# Editing a helical minibinder against a bacterial GAF domain

The surface our binder covered ran from a helix, across exposed strands, to a stretch rich in prolines and aromatic rings. It belonged to a bacterial GAF domain-containing protein. No binder here was made or tested; both structures and binding effects were predicted.

The target: MSDMRVDRDILIRDLRILVSAAKDRVAALQSVAELLRSSGRYRWVGLYDVDRAAGTVTNIAWSGPGPPEYPAFPITKGLTGAVISTRKTVNIGDVAADPRYLTAFGTTKSEIIVPVFDRAGENVVGTIDVESEKPNAFPKDMQALLEACSKVIRPLWRR

The 63-residue starting binder: MSPKELFFRFLRRRGGVTEEEFEKMWEMYKKLMGVDSEDEEDMKNYARAYAKYLKIAKRRARR

The binder's second helix lay against target Y70, P71, F73 and P74, while its third crossed the strands toward target V26. Residues are numbered separately in each partner, and edits always refer to the binder.

## K31R+A49R+R59P+R60K

K31 grazed target Y70, and A49 rested on target T56. R59 paired with target D24, and R60 hydrogen-bonded to target Q30 and W62. Under these edits, predicted binding was far worse, with no reliable placement of the binder. Arginine may have crowded the alanine's site, and proline may have disrupted the helix.

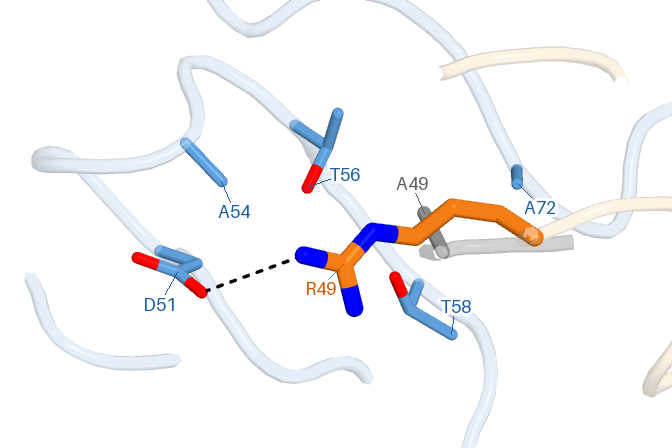
A49R near target A54, T56 and T58, with the old side chain gray, the new one orange and target residues blue. Only one of the repeated predictions is pictured each time, with dashes for its possible hydrogen bonds; the description keeps to bonds found in a majority of the models.

## L32A+N45H+Y50I+R59N

L32 nestled among target Y70, F73, P74 and L102. N45 hydrogen-bonded to target A54, Y50 covered target P71 and A72, and R59 paired with target D24. The edits greatly weakened predicted binding. A32 reached only target F73, I50 hardly touched, and both polar links vanished. Contacts gained elsewhere apparently could not compensate.

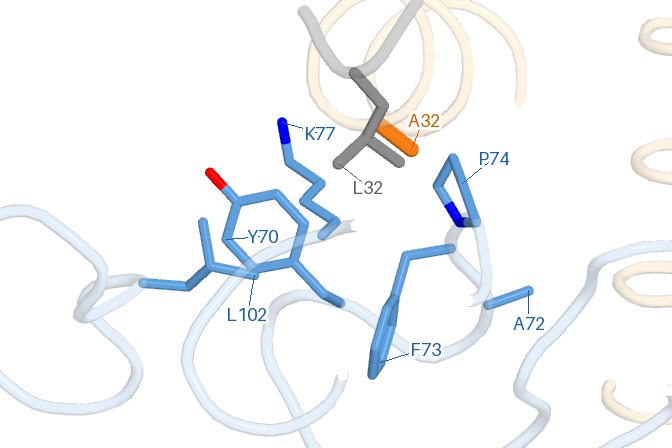
L32A beside target Y70, F73, P74 and L102.

## M28Q+K31E+M33G+R59Y

M28 and K31 met target Y70, M33 touched target P74, and R59 held its salt bridge. Given these edits, predicted binding stayed about level, and we kept the starting design. Q28, E31 and Y59 hydrogen-bonded to the target's E69 backbone, Y70 and D24, respectively, while G33 lost contact. Gains and losses may have cancelled.

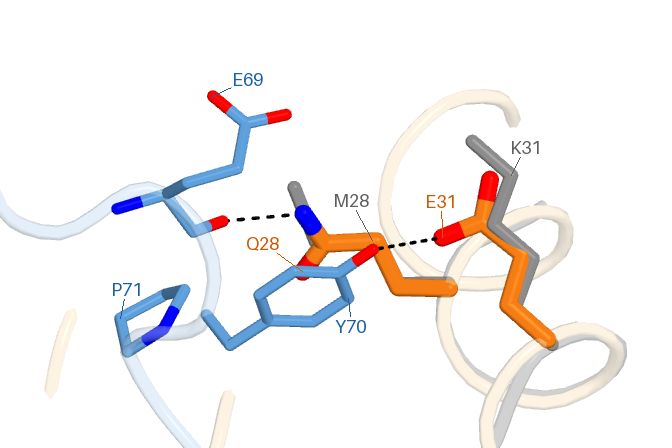
M28Q+K31E beside target E69, Y70 and P71.

## M33L+Y46M+Y53G+R63Q

M33 touched target P74, Y46 touched target A72, and Y53 lay on target N59 and P71; R63 was free. Predicted affinity moved sharply downward. L33 kept its contact and M46 added several, but G53 scarcely reached the target. Glycine removes the ring and destabilizes helices, making it a plausible cause.

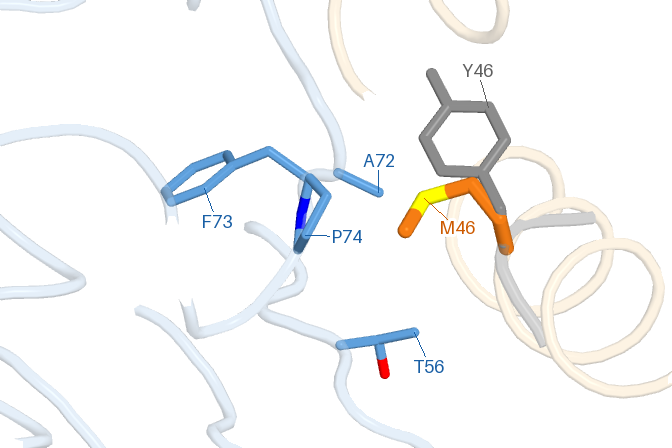
Y46M near target T56, A72, F73 and P74.

## L32Y+Y46L+Y53E+I56Q

L32 occupied its hydrophobic pocket, Y46 and Y53 lay on target A72 and P71, and I56 rested on target V26 and I60. Following the edits, the modelled complex showed severely impaired binding and no dependable arrangement. Polar groups probably suited these greasy sites poorly.

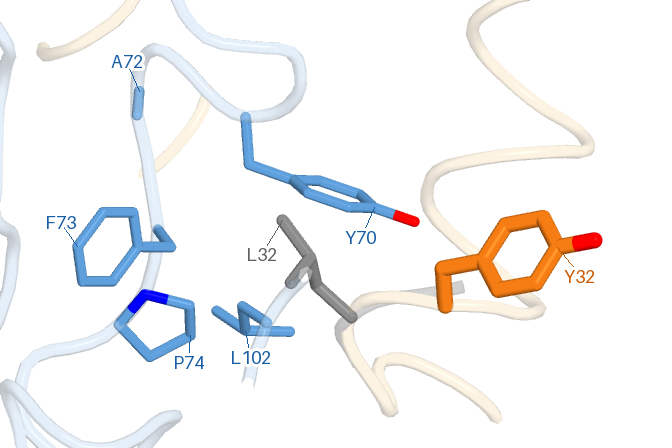
L32Y, overlaid on the earlier pose, near target Y70, F73 and L102.

## F22M+Y46M+R60Q+R63Q

F22 and R63 had no lasting target contact. Y46 touched target A72, and R60 engaged target Q30 and W62. The predictions made this mutant a more potent binder, and it became the best design so far, carrying all four edits forward.

M46 spread across target A72, F73 and P74, perhaps because a flexible chain followed that surface better than a ring. Q60 gave up the arginine's hydrogen bonds, and binder K52 no longer sat near the like-charged target R25. No edit could be credited alone.

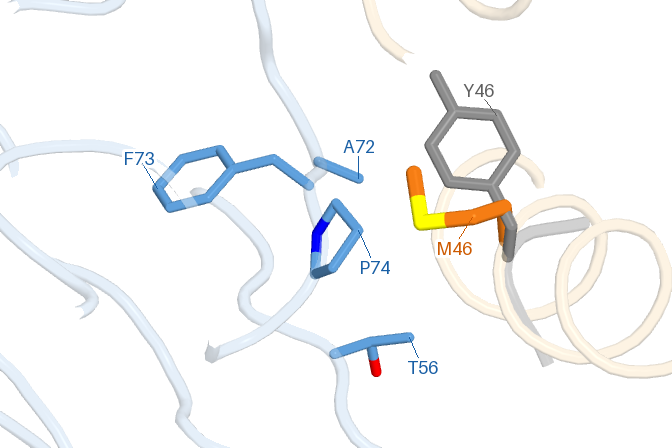
Y46M against target A72, F73 and P74.

## M46L+A49P+Y50H+I56V

These third-helix residues covered the target's P71–P74 stretch, T56, V26 and I60. Under the edits, predicted binding was much worse than for the best design so far, and placement became uncertain. Proline in mid-helix may have distorted the whole binding face.

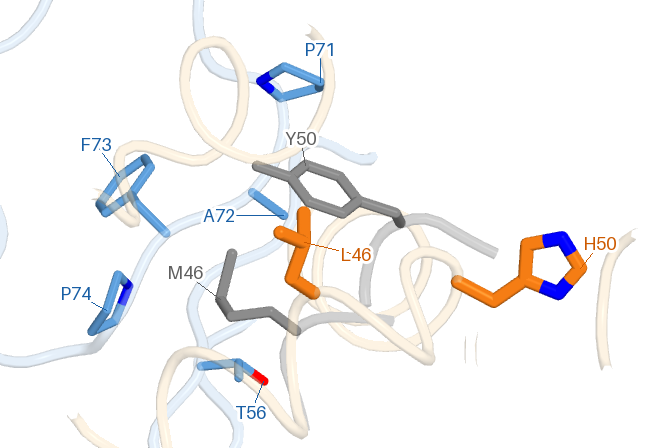
M46L+Y50H, overlaid on the earlier pose, beside target P71 through P74.

## M33L+S37N+M46F+K52Y

M33 and M46 shared target P74, S37 was free, and K52 formed a salt bridge with target D49. The edits weakened predicted binding. F46 touched only target A72, as tyrosine had, and Y52 exchanged the salt bridge for contact with target I60. Either loss could have mattered.

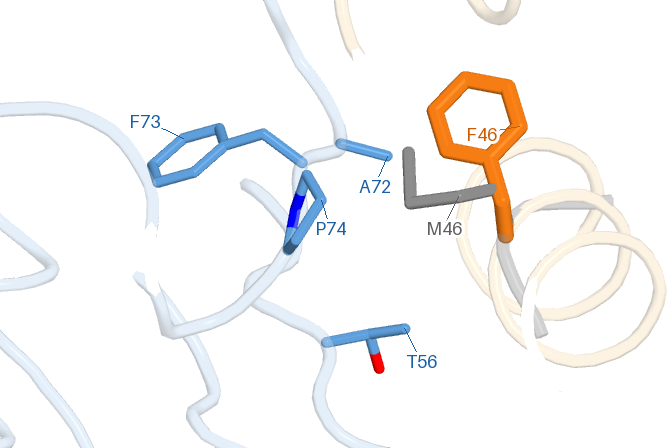
M46F near target A72, F73 and P74.

## M33L+M46E+A49F+Y50F

M33, M46 and Y50 lined the target's P71–P74 stretch, with A49 on target T56. Given these edits, predicted binding dropped steeply, leaving no convincing complex. A charge on a nonpolar patch and a ring in an alanine's space were both likely liabilities.

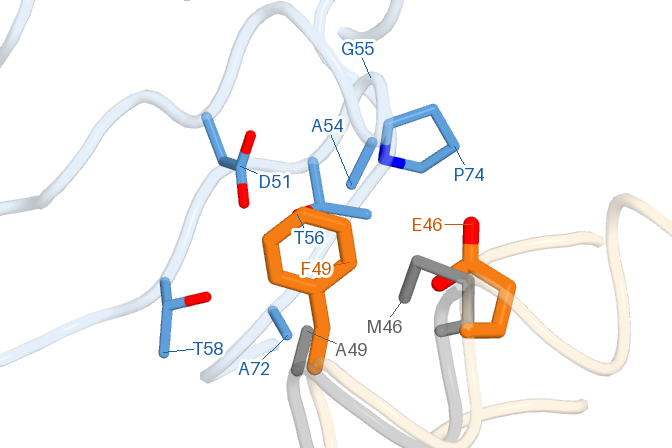
A49F+M46E, overlaid on the earlier pose, near target T56, T58, A72 and P74.

## N45S+M46I+R48K+A49P

N45 hydrogen-bonded to the backbone of target A54, which R48 brushed. M46 covered target A72 through P74, and A49 met target T56. Computed affinity moved far downward, and the binder found no settled position. Proline again may have broken the helix, while serine offered less reach than asparagine.

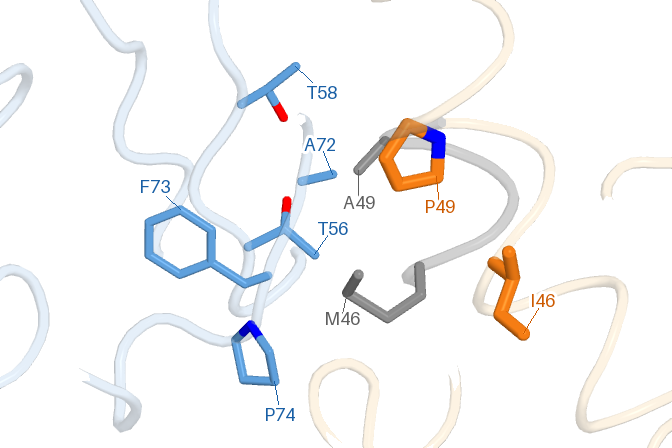
M46I+A49P near target T56, A72, F73 and P74.

## K31Y+L32Q+Y50V+K52E

In the best design so far, K31 and K52 paired with target E69 and D49, while L32 and Y50 lay along the target's proline-rich stretch. Following the edits, predicted binding was badly impaired, with no trustworthy pose. Both lysines were gone, and glutamate would be expected to repel target D49.

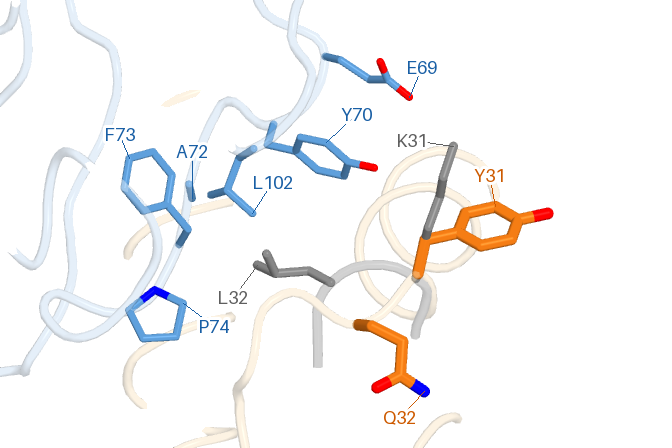
L32Q+K31Y beside target E69, Y70, F73 and L102.

## L32N+N45A+R48E+A49V

L32 filled its pocket, N45 and R48 met target A54, and A49 touched target T56. This mutant was predicted to be far less potent, and could not be placed reliably. Asparagine probably matched the hydrophobic pocket poorly, and alanine lacked the side-chain hydrogen bond of N45.

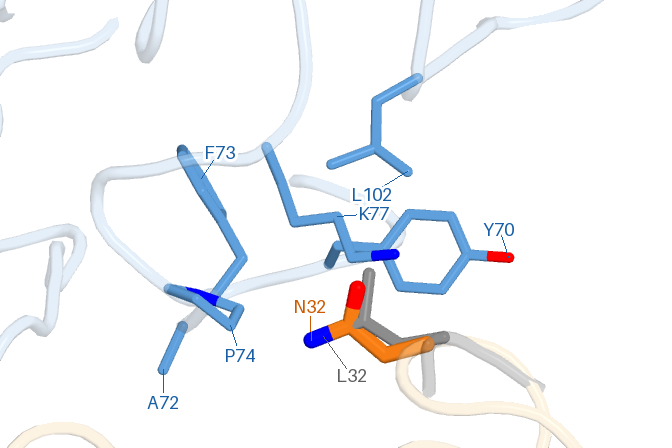
L32N, overlaid on the earlier pose, near target Y70, F73 and L102.

## M28D+S37I+E38S+D39N

M28 touched target P71; the other three sat in a binder loop without steady target contacts. Under these edits, predicted binding was better, and all four were carried forward in the best design so far.

D28 lay against target Y70, and the loop still made no lasting contact. The contacts did not explain the gain, though the loop's conformation or reduced negative charge might have contributed.

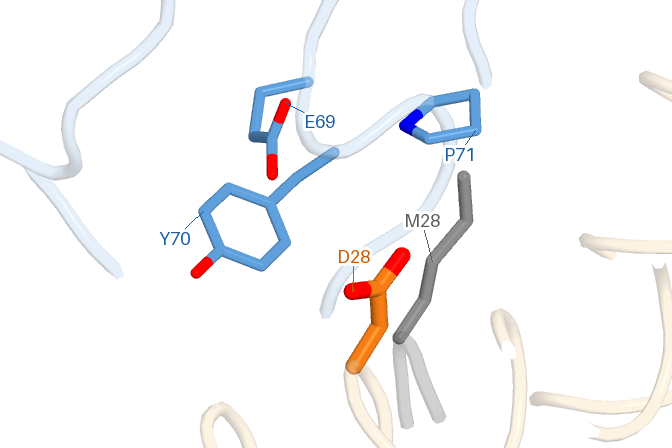
M28D beside target E69, Y70 and P71.

## L32H+M33N+M46Y+A49L

L32, M33 and M46 surrounded target P74, and A49 sat on target T56. The edits markedly weakened predicted binding, and no clear pose emerged. Making that cluster more polar while enlarging the alanine probably spoiled the fit.

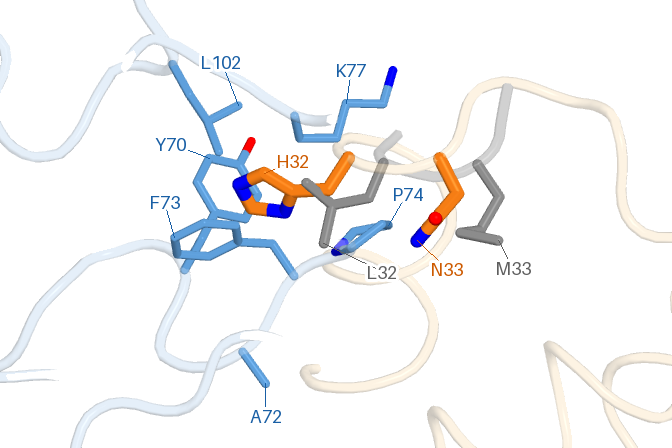
L32H+M33N, overlaid on the earlier pose, near target Y70, F73 and P74.

## L32F+M46R+Y50F+I56F

L32 held its pocket, M46 and Y50 shared target A72, and I56 touched target V26 and I60. Given these edits, predicted binding fell heavily, with the binder's position unresolved. The new rings may have been too bulky, and arginine brought charge to a nonpolar surface.

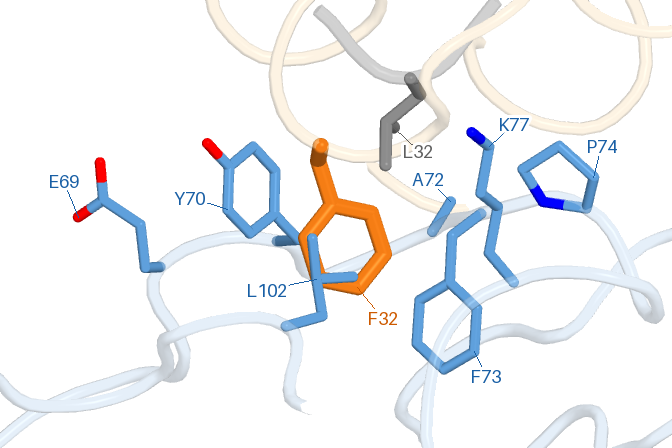
L32F, overlaid on the earlier pose, among target Y70, F73, P74 and L102.

## S2T+M33L+Y53G+R59A

S2 was free, M33 touched target P74, Y53 covered target N59 and P71, and R59 paired with target D24. Predicted affinity moved well downward. L33 kept its contact, but G53 only skimmed the surface, and the salt bridges to target D24 and D49 disappeared. A new one, from binder K24 to target E69, apparently could not offset these losses.

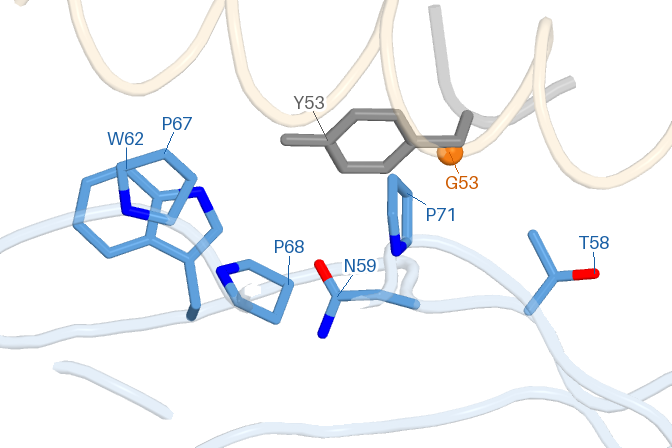
Y53G near target T58, N59 and P71.

## D28V+L32M+A49E+Q60G

D28 and L32 met target Y70, A49 rested on target T56, and Q60 grazed target V26 and Q30. Following the edits, modelled binding was greatly impaired, without a credible placement. Glutamate may have been too large for the alanine's site, and methionine may have fitted the pocket less well than leucine.

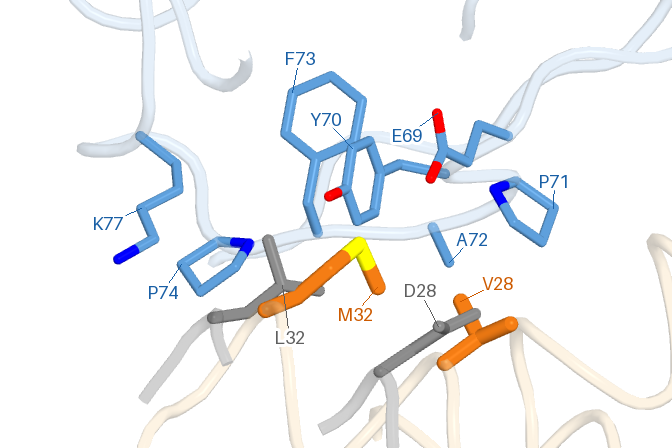
L32M+D28V, overlaid on the earlier pose, near target Y70, P71, F73 and P74.

## The design and its target

The best design overall combined F22M+Y46M+R60Q+R63Q with M28D+S37I+E38S+D39N. It was predicted to bind better than the start, through a confidently modelled interface.

Its sequence: MSPKELFFRFLRRRGGVTEEEMEKMWEDYKKLMGVDISNEEDMKNMARAYAKYLKIAKRQARQ

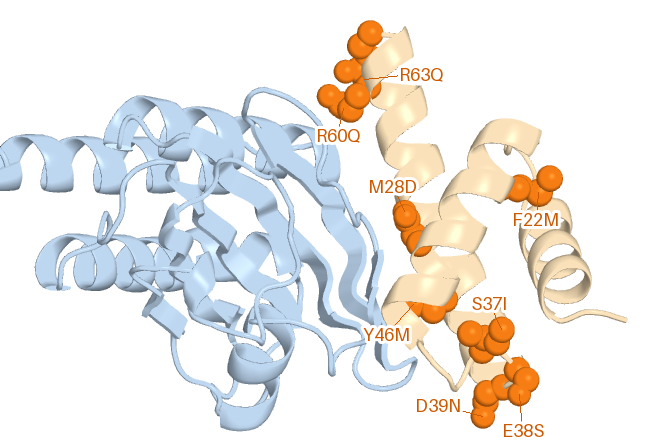
The final complex, with the target pale blue, the binder pale orange and side chains that differ from the start as orange spheres.

Because edits came in groups, the lessons for single positions remained inferences. The predictions favored leucine at binder position 32, among target Y70, F73, P74 and L102, and a small alanine at 49, against target T56. Every mutant that replaced either fared far worse. They also favored flexible methionine at 46, tyrosines at 50 and 53 over target A72 and P71, and isoleucine at 56 against target V26 and I60.

Around that core, the favored designs kept binder N45 on the backbone of target A54, with binder K52 and R59 facing target D49 and D24. Binder positions 28 and 60 tolerated polar replacements. The predictions argued against proline in the third helix, glycine at 53, bulk at 49, and charge on the hydrophobic contacts at 46 and 53.